Variants of a minibinder against a ClpX-type ZB domain-containing protein

The target is a ClpX-type ZB domain-containing protein from Actinomycetes.

Target sequence: MLNDDLLRLARQAAMNLAEAQERAEGARTEYHQAVRRLHLAGASLREIADALEISHQRVHQMVEEAGGTPGWKPRRTPPEPACSFCGVTHTEPGSLVAGPGVYICHACVAASTVAIADAKDQPQVATPLACSFCDRPATEAQHLATGPGVRICERCVGFCSEIVDLYLD

Starting binder sequence: SRKLIDEKIIEENGKKYKLEIYEMLREDGIYYYAVVRLENGEVLIPVAMGKPTDDEEDIKFFKEFFLPTAKDNVKFYEEQLKKKQ

Predicted complex (target, then binder):
């Protein structure tokens, strides 16, 4: 028989680990973008490598990985569409909205809208965790609704709600 | 308001699907999303980028995200149709 208190603590630790991993990935992306900006501003890869005390090859890799739009590199969405917030697999047209590394169904859009509205009655808590749809941290994205390893901010839930209204009814 | 800005063809199992890419004007900026439209007018899973932008480089990268995601969704849809036979 599982101890309920120990199981609850294990689940919380799993959630905390997932959130820390997401913060670390965000920080790595920001670091790579900062290195790319130095290069675009005229610093040679060697000058950057010397200043940061890393290899020239590492700097080159960072600049290559950071190509494109500064500050964000969207995660590839999983090929099997299931809602990332509730886990339900959807096979019918018009059941989900896809984003970077994430899916959300219309029920979870509605639930996230309610959760965010309820959170506005509470003090906002700053967190480095980012919205899965826009990659903005909570300090810029206001309030987040959360699922397992995924999050959606107020602006993105509104956008998804408009898409749902256009196509799912 | 929204505006169709691009179309692409996705082929799967000898069938052609049309990927439509839209911009949507919202209060805080211009957003981009894509849909695959079926013959009966329904859409497969819309693909959205939550970053509003007017930067052509952003829009280019969004399109590069939309197309492979839409192809995966069409492939999955076709697999589900075969299971129903």
């Amino acid at each position: 028989m599982l101890n309920d208190d120990l199981l609850r603590l294990a689940r919380q630790a799993a959630m905390n680990l997932a959130e820390a991993q997401e913060r670390a990935e965000g920080a790595r992306t920001e670091y790579h973008q900062a290195v790319r900006r130095l290069h675009l501003a005229g610093a040679s890869l060697r000058e950057i490598a010397d200043a940061l005390e890393i290899s020239h090859q590492r700097v080159h890799q960072m600049v290559e990985e950071a190509g494109g739009t500064p500050g964000w590199k969207p995660r590839r969405t999983p090929p099997e569409p299931a809602c990332s917030f509730c886990g339900v697999t959807h096979t019918e047209p018009g059941s989900l909205v896809a984003g970077p590394g994430v899916y959300i169904c219309h029920a979870c859009v509605a639930a996230s809208t309610v959760a965010i509205a309820d959170a506005k009655d509470q003090p906002q808590v700053a967190t480095p965790l980012a919205c899965s749809f826009c990659d903005r941290p909570a300090t810029e994205a206001q309030h987040l609704a959360t699922g397992p390893g995924v999050r959606i901010c107020e602006r993105c839930v509104g956008f998804c709600s408009e898409i749902v209204d256009l196509y799912l009814d | 308001s929204r505006k169709l800005i691009d179309e692409k063809i996705i082929e799967e199992n000898g069938k052609k699907y049309k990927l439509e890419i839209y911009e949507m004007l919202r209060e805080d900026g211009i957003y981009y999303y894509a849909v695959v439209r079926l013959e009966n007018g329904e859409v497969l899973i819309p693909v959205a980028m939550g970053k509003p932008t007017d930067d052509e480089e952003d829009i280019k990268f969004f399109k590069e995200f939309f197309l492979p995601t839409a192809k995966d969704n069409v492939k999955f849809y076709e697999e589900q149709l075969k299971k129903k036979q």

All structures and binding outcomes here are computer predictions, not measurements.

What does R26G+G50D do to the starting design?

Prediction: A large loss, with no reliable bound structure. In the starting binder, Arg26 on strand 2 rests against target Phe159 and forms a salt bridge with Glu162, while loop residue Gly50 makes a backbone hydrogen bond to target Phe133. Glycine at 26 removes that side chain and may loosen the strand, and aspartate at 50 may crowd a close approach between backbones. Either could be responsible.

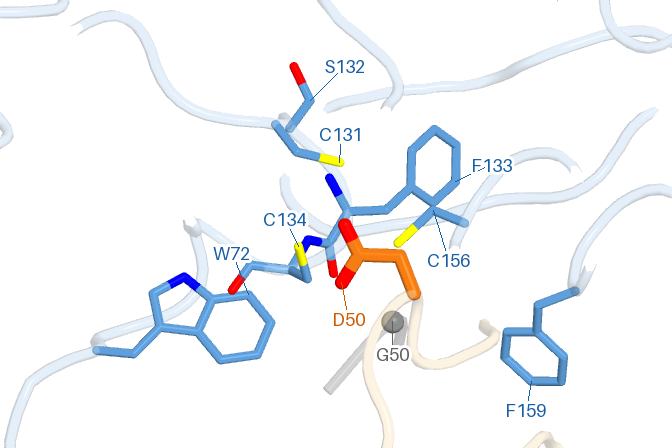
G50D laid onto the earlier pose near target Phe133 and Cys134, with the old side chain gray, the new one orange and target residues blue. The close-ups each come from a single predicted structure, whose polar contacts are dashed; some don't hold up in repeat predictions, and the text doesn't count them.

How does R26L+P46Y compare?

Prediction: Binding is essentially unchanged. Binder Leu26 still touches target Phe159 and Glu162 but cannot form the salt bridge. On strand 4, Tyr46 keeps proline's backbone hydrogen bond to target Ala98, adds one to Leu96, and reaches Val97 and Tyr167. A gain at one site may offset a loss at the other, or both may matter little. The starting design stays.

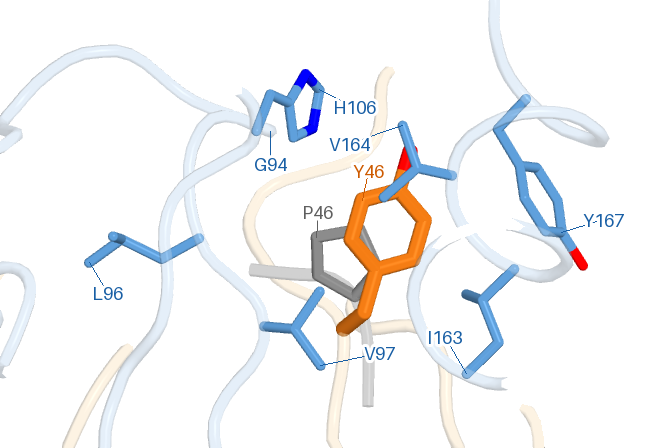
P46Y beside target Leu96, Val97, Ile163 and Tyr167.

What about Y22F, on strand 2?

Prediction: The variant ranks about level with the start and is set aside. Either ring only grazes target Tyr167, so the binder's hydroxyl here appears to contribute little.

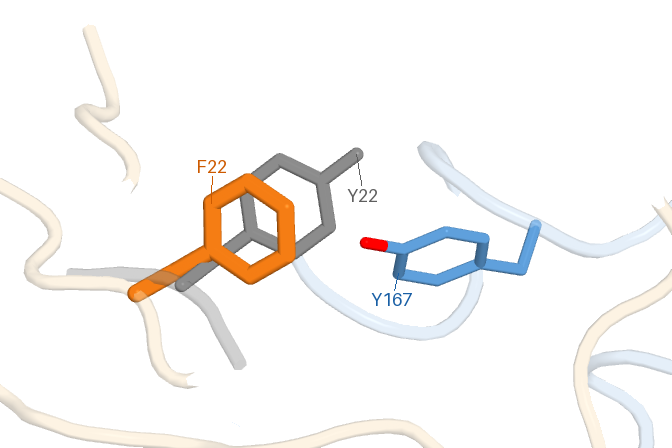
Y22F next to target Tyr167.

What follows from M49D+D58S?

Prediction: The pair is computed to be highly unfavorable, and its placement on the target is uncertain. Binder Met49, on strand 4, lies against target Pro100 in the start, whereas Asp58 in the binder's helix has no consistent partner. Burying a charge at 49 among nonpolar residues is a plausible cause, though the two substitutions are not separated.

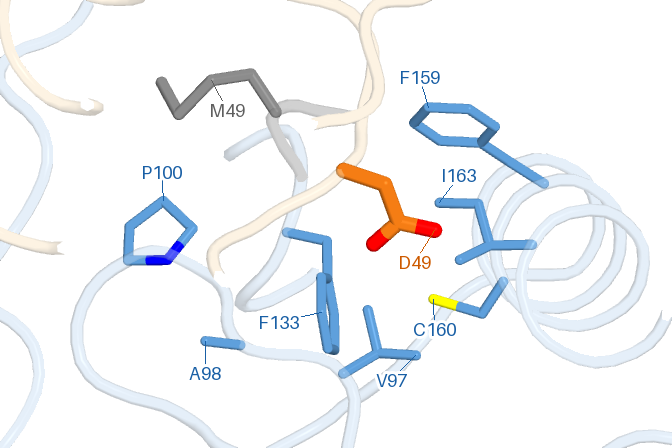
M49D laid onto the earlier pose, near target Ala98, Pro100 and Phe133.

How does strand 4 respond to V47P+M49P?

Prediction: Binding is sharply reduced, and no dependable complex emerges. The original Val47 and Met49 touch target Ala98 and Pro100, respectively, and flank binder Ala48, whose backbone bonds to that of target Ala98. Proline lacks an amide hydrogen and restricts backbone shape, so two of them probably distort this pairing.

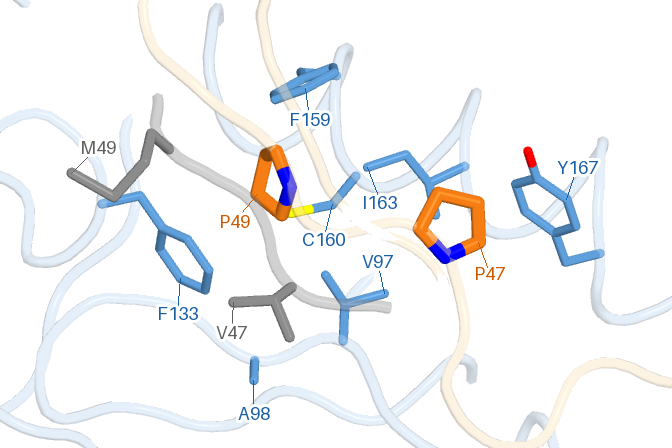
V47P+M49P laid onto the earlier pose, near target Val97, Ala98 and Phe133.

Where does M24F+Q80H rank?

Prediction: Lower than the start, which remains the best design so far. On strand 2, Phe24 keeps methionine's contacts with target Phe159 and Glu162 and adds Leu166. In the helix, His80 keeps target Thr91 and adds target Glu80, while binder Arg2 gains a hydrogen bond to target Tyr167. These added contacts do not explain the loss.

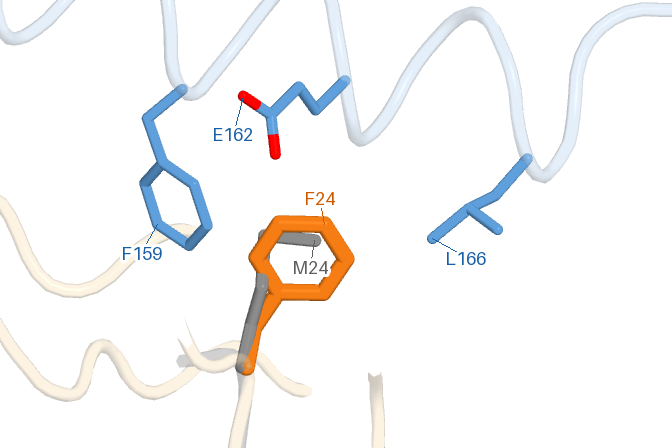
M24F by target Phe159, Glu162 and Leu166, with the old binder laid onto the new pose.

What is the effect of V47I?

Prediction: A gain, making this the best design so far. Isoleucine sits against target Ala98 just as valine does, while binder Ile45 loses touch with target Pro81. Both side chains are branched at the beta carbon and suit a strand. The extra carbon may fill the space more snugly, although no new contact confirms that.

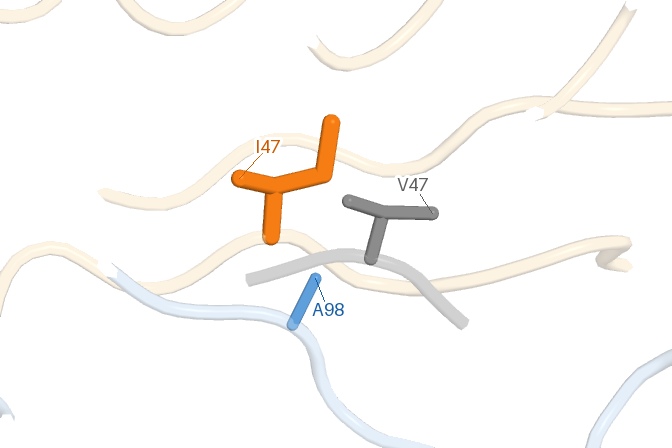
V47I against target Ala98.

With Ile47 in place, what does M49A do?

Prediction: This variant is expected to be a much stronger binder, and M49A is carried forward. Methionine's contact with target Pro100 gives way to glancing contacts with Trp72, Phe133 and Phe159. Binder Ile45 regains target Val97, and binder Asn73 recovers its hydrogen bond to target Tyr103. A small, uncharged side chain may let the surrounding surfaces settle together, without aspartate's charge or proline's backbone constraint.

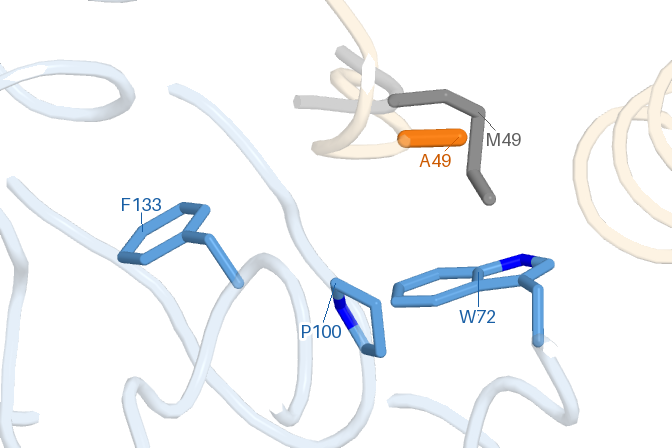
M49A among target Trp72, Pro100 and Phe133.

Does R2Y, on strand 1, change anything?

Prediction: Binding holds steady, and Arg2 stays. The arginine touches target Leu166 and hydrogen bonds to Tyr167. Tyrosine keeps only the Leu166 contact, while binder Val43 picks up target Leu168. The hydrogen bond seems dispensable.

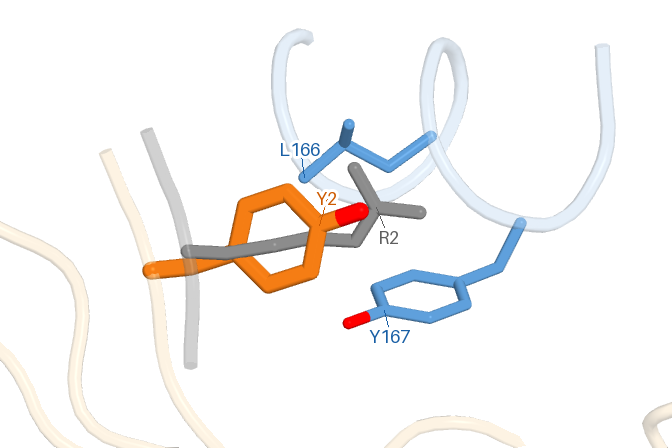
R2Y near target Leu166 and Tyr167.

How does the helix substitution T69K fare?

Prediction: It is computed to be unfavorable and is dropped. Thr69 touches target Thr77, but lysine meets target Ala98 instead, and the binder shifts. Its Ile45, Lys51 and Phe65 lose target Val97, Trp72 and Pro74, respectively. The long, charged side chain may fit only by displacing other parts of the interface.

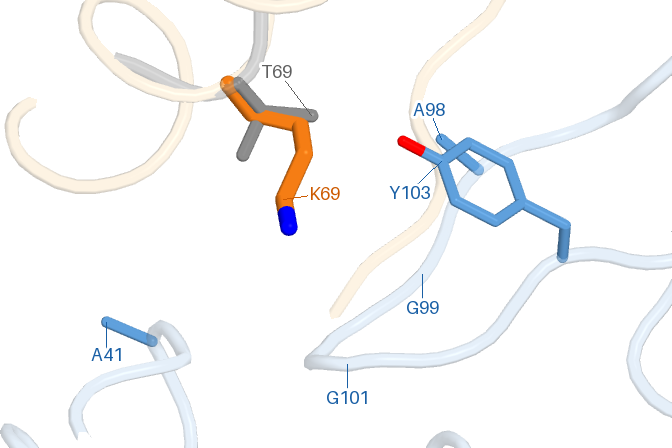
T69K near target Ala98, Gly99 and Tyr103, with the old binder laid onto the new pose.

And F62L, in the same helix?

Prediction: The ranking hardly moves, so Phe62 stays. Leucine only brushes target Trp72, which phenylalanine leans against. Meanwhile, binder Phe61 settles against that tryptophan and binder Ala49 against target Pro100, perhaps compensating.

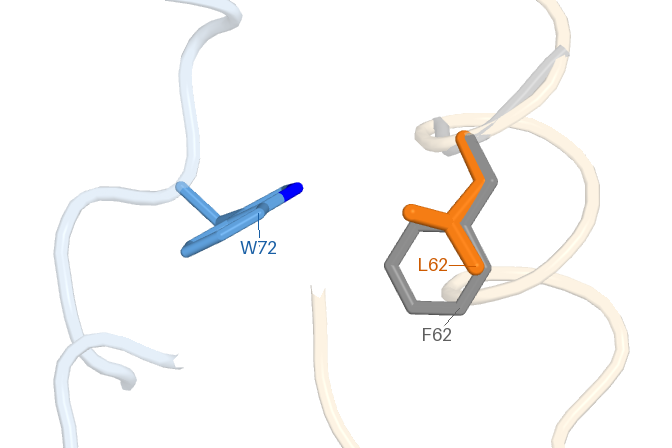
F62L beside target Trp72, with the old binder laid onto the new pose.

What happens with A48F, on strand 4?

Prediction: A weaker binder is expected, and alanine is retained. Ala48 touches target Phe159 and bonds to the backbone of Ala98. Phenylalanine keeps both interactions and also reaches target Val97, Phe133, Cys156, Cys160 and Ile163. The surroundings are hydrophobic, but the ring may be too large for the space, so its many neighbors could signal crowding.

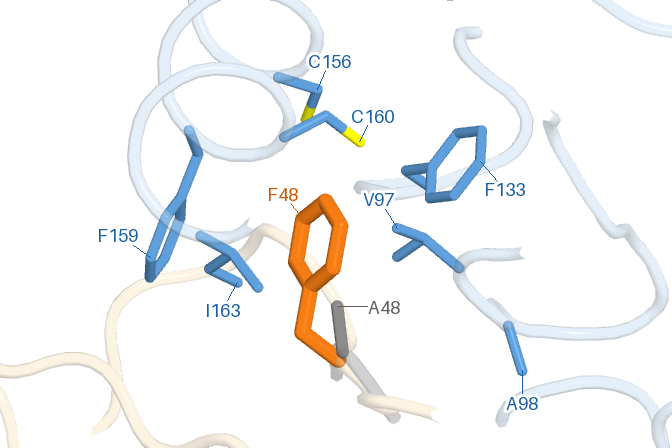
A48F among target Val97, Phe133, Phe159 and Ile163, with the old binder laid onto the new pose.

What comes of R2F?

Prediction: Neither a gain nor a loss, and the substitution is not kept. Like tyrosine, phenylalanine preserves the contact with target Leu166 and gives up arginine's hydrogen bond to Tyr167. Position 2 apparently does not need a positive charge.

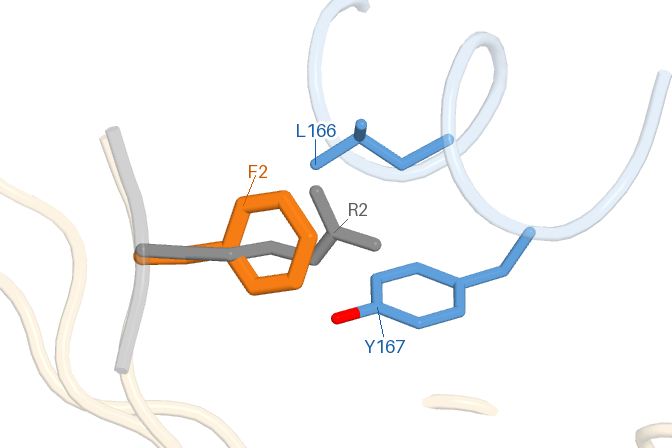
R2F near target Leu166 and Tyr167.

How does F61K compare with the best design so far?

Prediction: It is computed to be neutral and is left behind. Phe61, in the helix, skims target Trp72 and Pro74, while lysine lies more fully against Trp72. Binder Ala49 gains target Pro100, but binder Lys51 and Thr69 lose target Trp72 and Thr77, respectively. These changes may roughly cancel.

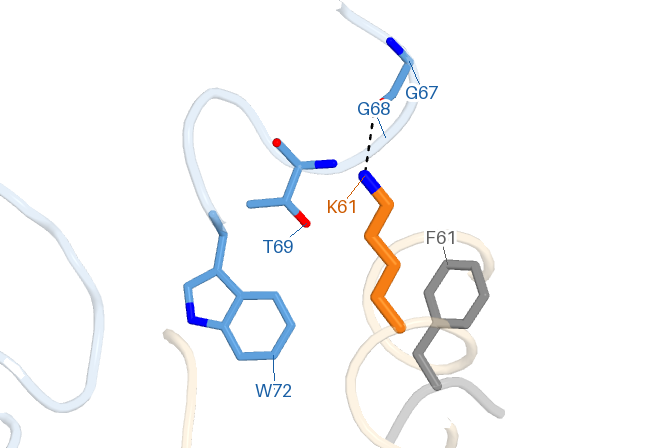
F61K near target Gly67, Gly68, Thr69 and Trp72.

What does the helix pair F62I+P68E do?

Prediction: Binding is improved, and both substitutions join the best design so far. Ile62 keeps phenylalanine's contact with target Trp72. Pro68 has no stable partner, whereas Glu68 forms a salt bridge with target Arg76. Binder Asp55, Glu57 and Val43 gain target Pro70, Gly71 and Leu168, respectively, while binder Arg2 and Thr69 lose target Leu166 and Thr77. The charge pair and the removal of a proline from the helix are both plausible benefits, but neither substitution is tested alone.

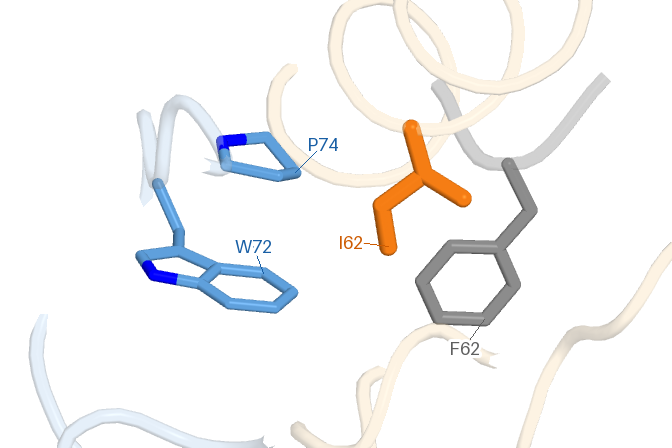
F62I beside target Trp72 and Pro74.

On that background, where does R26K+D58F rank?

Prediction: Far lower, so neither substitution is kept. Lys26 preserves the salt bridge to target Glu162 but loses Phe159. Binder Asp58 by now touches target Pro70 and hydrogen bonds to the backbone of Gly71 and Trp72. A phenyl ring cannot make those bonds and simply rests against Trp72. Binder Val43, Lys51 and Asp55 also lose contacts. A looser hold on this target loop is a likely cause, though Lys26 may share the responsibility.

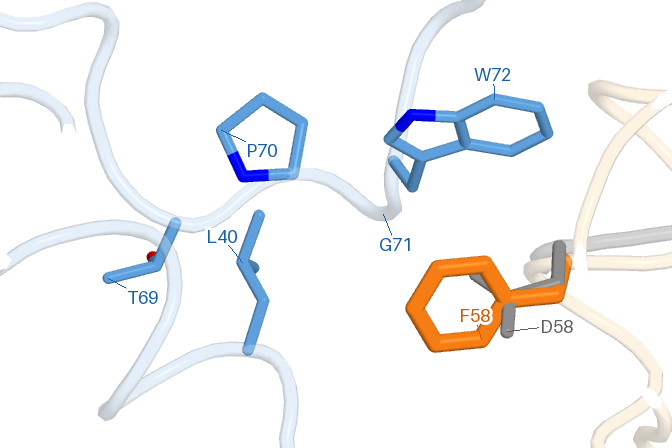
D58F by target Pro70, Gly71 and Trp72.

What does R2Y do now that Ile62 and Glu68 are present?

Prediction: Binding is about the same, and arginine remains. Tyrosine trades the hydrogen bond to target Tyr167 for contact with Leu166. Binder Asp54 also forms salt bridges with target Arg36 and Arg37, with no evident net benefit.

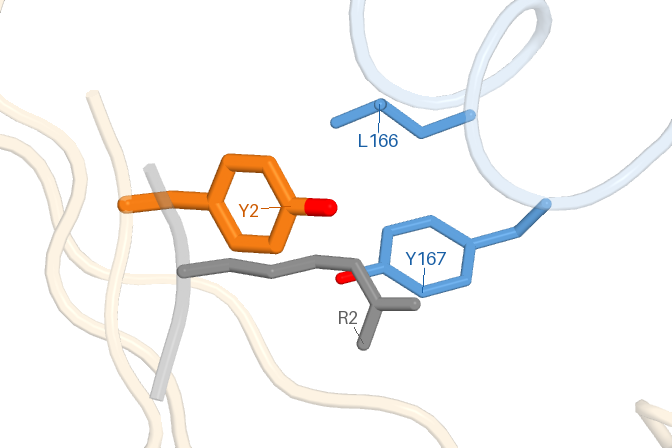
R2Y alongside target Leu166 and Tyr167.

How does Y22L fare?

Prediction: It ranks alongside the best design so far and is not adopted. Leucine, like tyrosine, scarcely reaches target Tyr167, which suggests a peripheral position. Elsewhere, binder Arg2 regains target Leu166 and binder Val43 loses target Leu168.

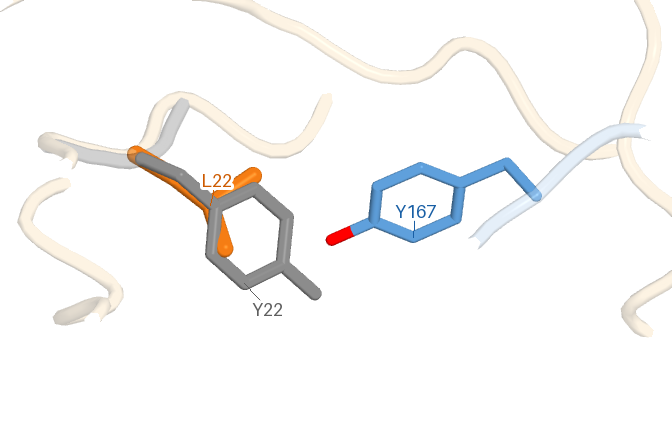
Y22L next to target Tyr167.

The best design overall is V47I+M49A+F62I+P68E. It ranks far higher than the start, and its interface is predicted with confidence.

Final binder sequence: SRKLIDEKIIEENGKKYKLEIYEMLREDGIYYYAVVRLENGEVLIPIAAGKPTDDEEDIKFIKEFFLETAKDNVKFYEEQLKKKQ

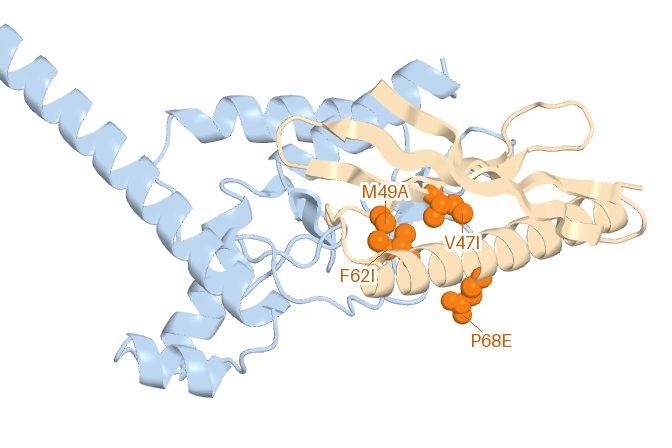
The whole final complex, with the target pale blue, the binder pale orange and the side chains of V47I+M49A+F62I+P68E as orange spheres.

For this target, the predictions favor a binder built around backbone pairing. Binder Val43 and Leu44 bond to target Gly94, Pro46 and Ala48 to target Ala98, and Gly50 to target Phe133. Along this stretch they prefer a branched hydrophobic isoleucine at 47 and small alanines at 48 and 49. A bulky ring at 48 is unfavorable. Prolines at 47 and 49 and aspartate at 49 or 50 also look worth avoiding, though each appears only in a double substitution.

On one side, binder Met24, Tyr31, Tyr33 and Val35 supply nonpolar and aromatic surface for the target helix bearing Phe159, Ile163 and Tyr167. Binder Arg26 and Asp28 add charges complementary to target Glu162 and Arg155. Binder positions 2 and 22 tolerate every replacement tried.

On the other side, the binder's helix meets the target loop around Trp72 and Arg76. The favored combination is a hydrogen bond acceptor at 58, a hydrophobic side chain at 62 and an acidic one at 68, with the evidence at 58 and 68 coming from paired substitutions. At 69, threonine is preferred to lysine. Across the interface, extra contacts alone are a poor guide, and the largest predicted gain comes from making one side chain smaller.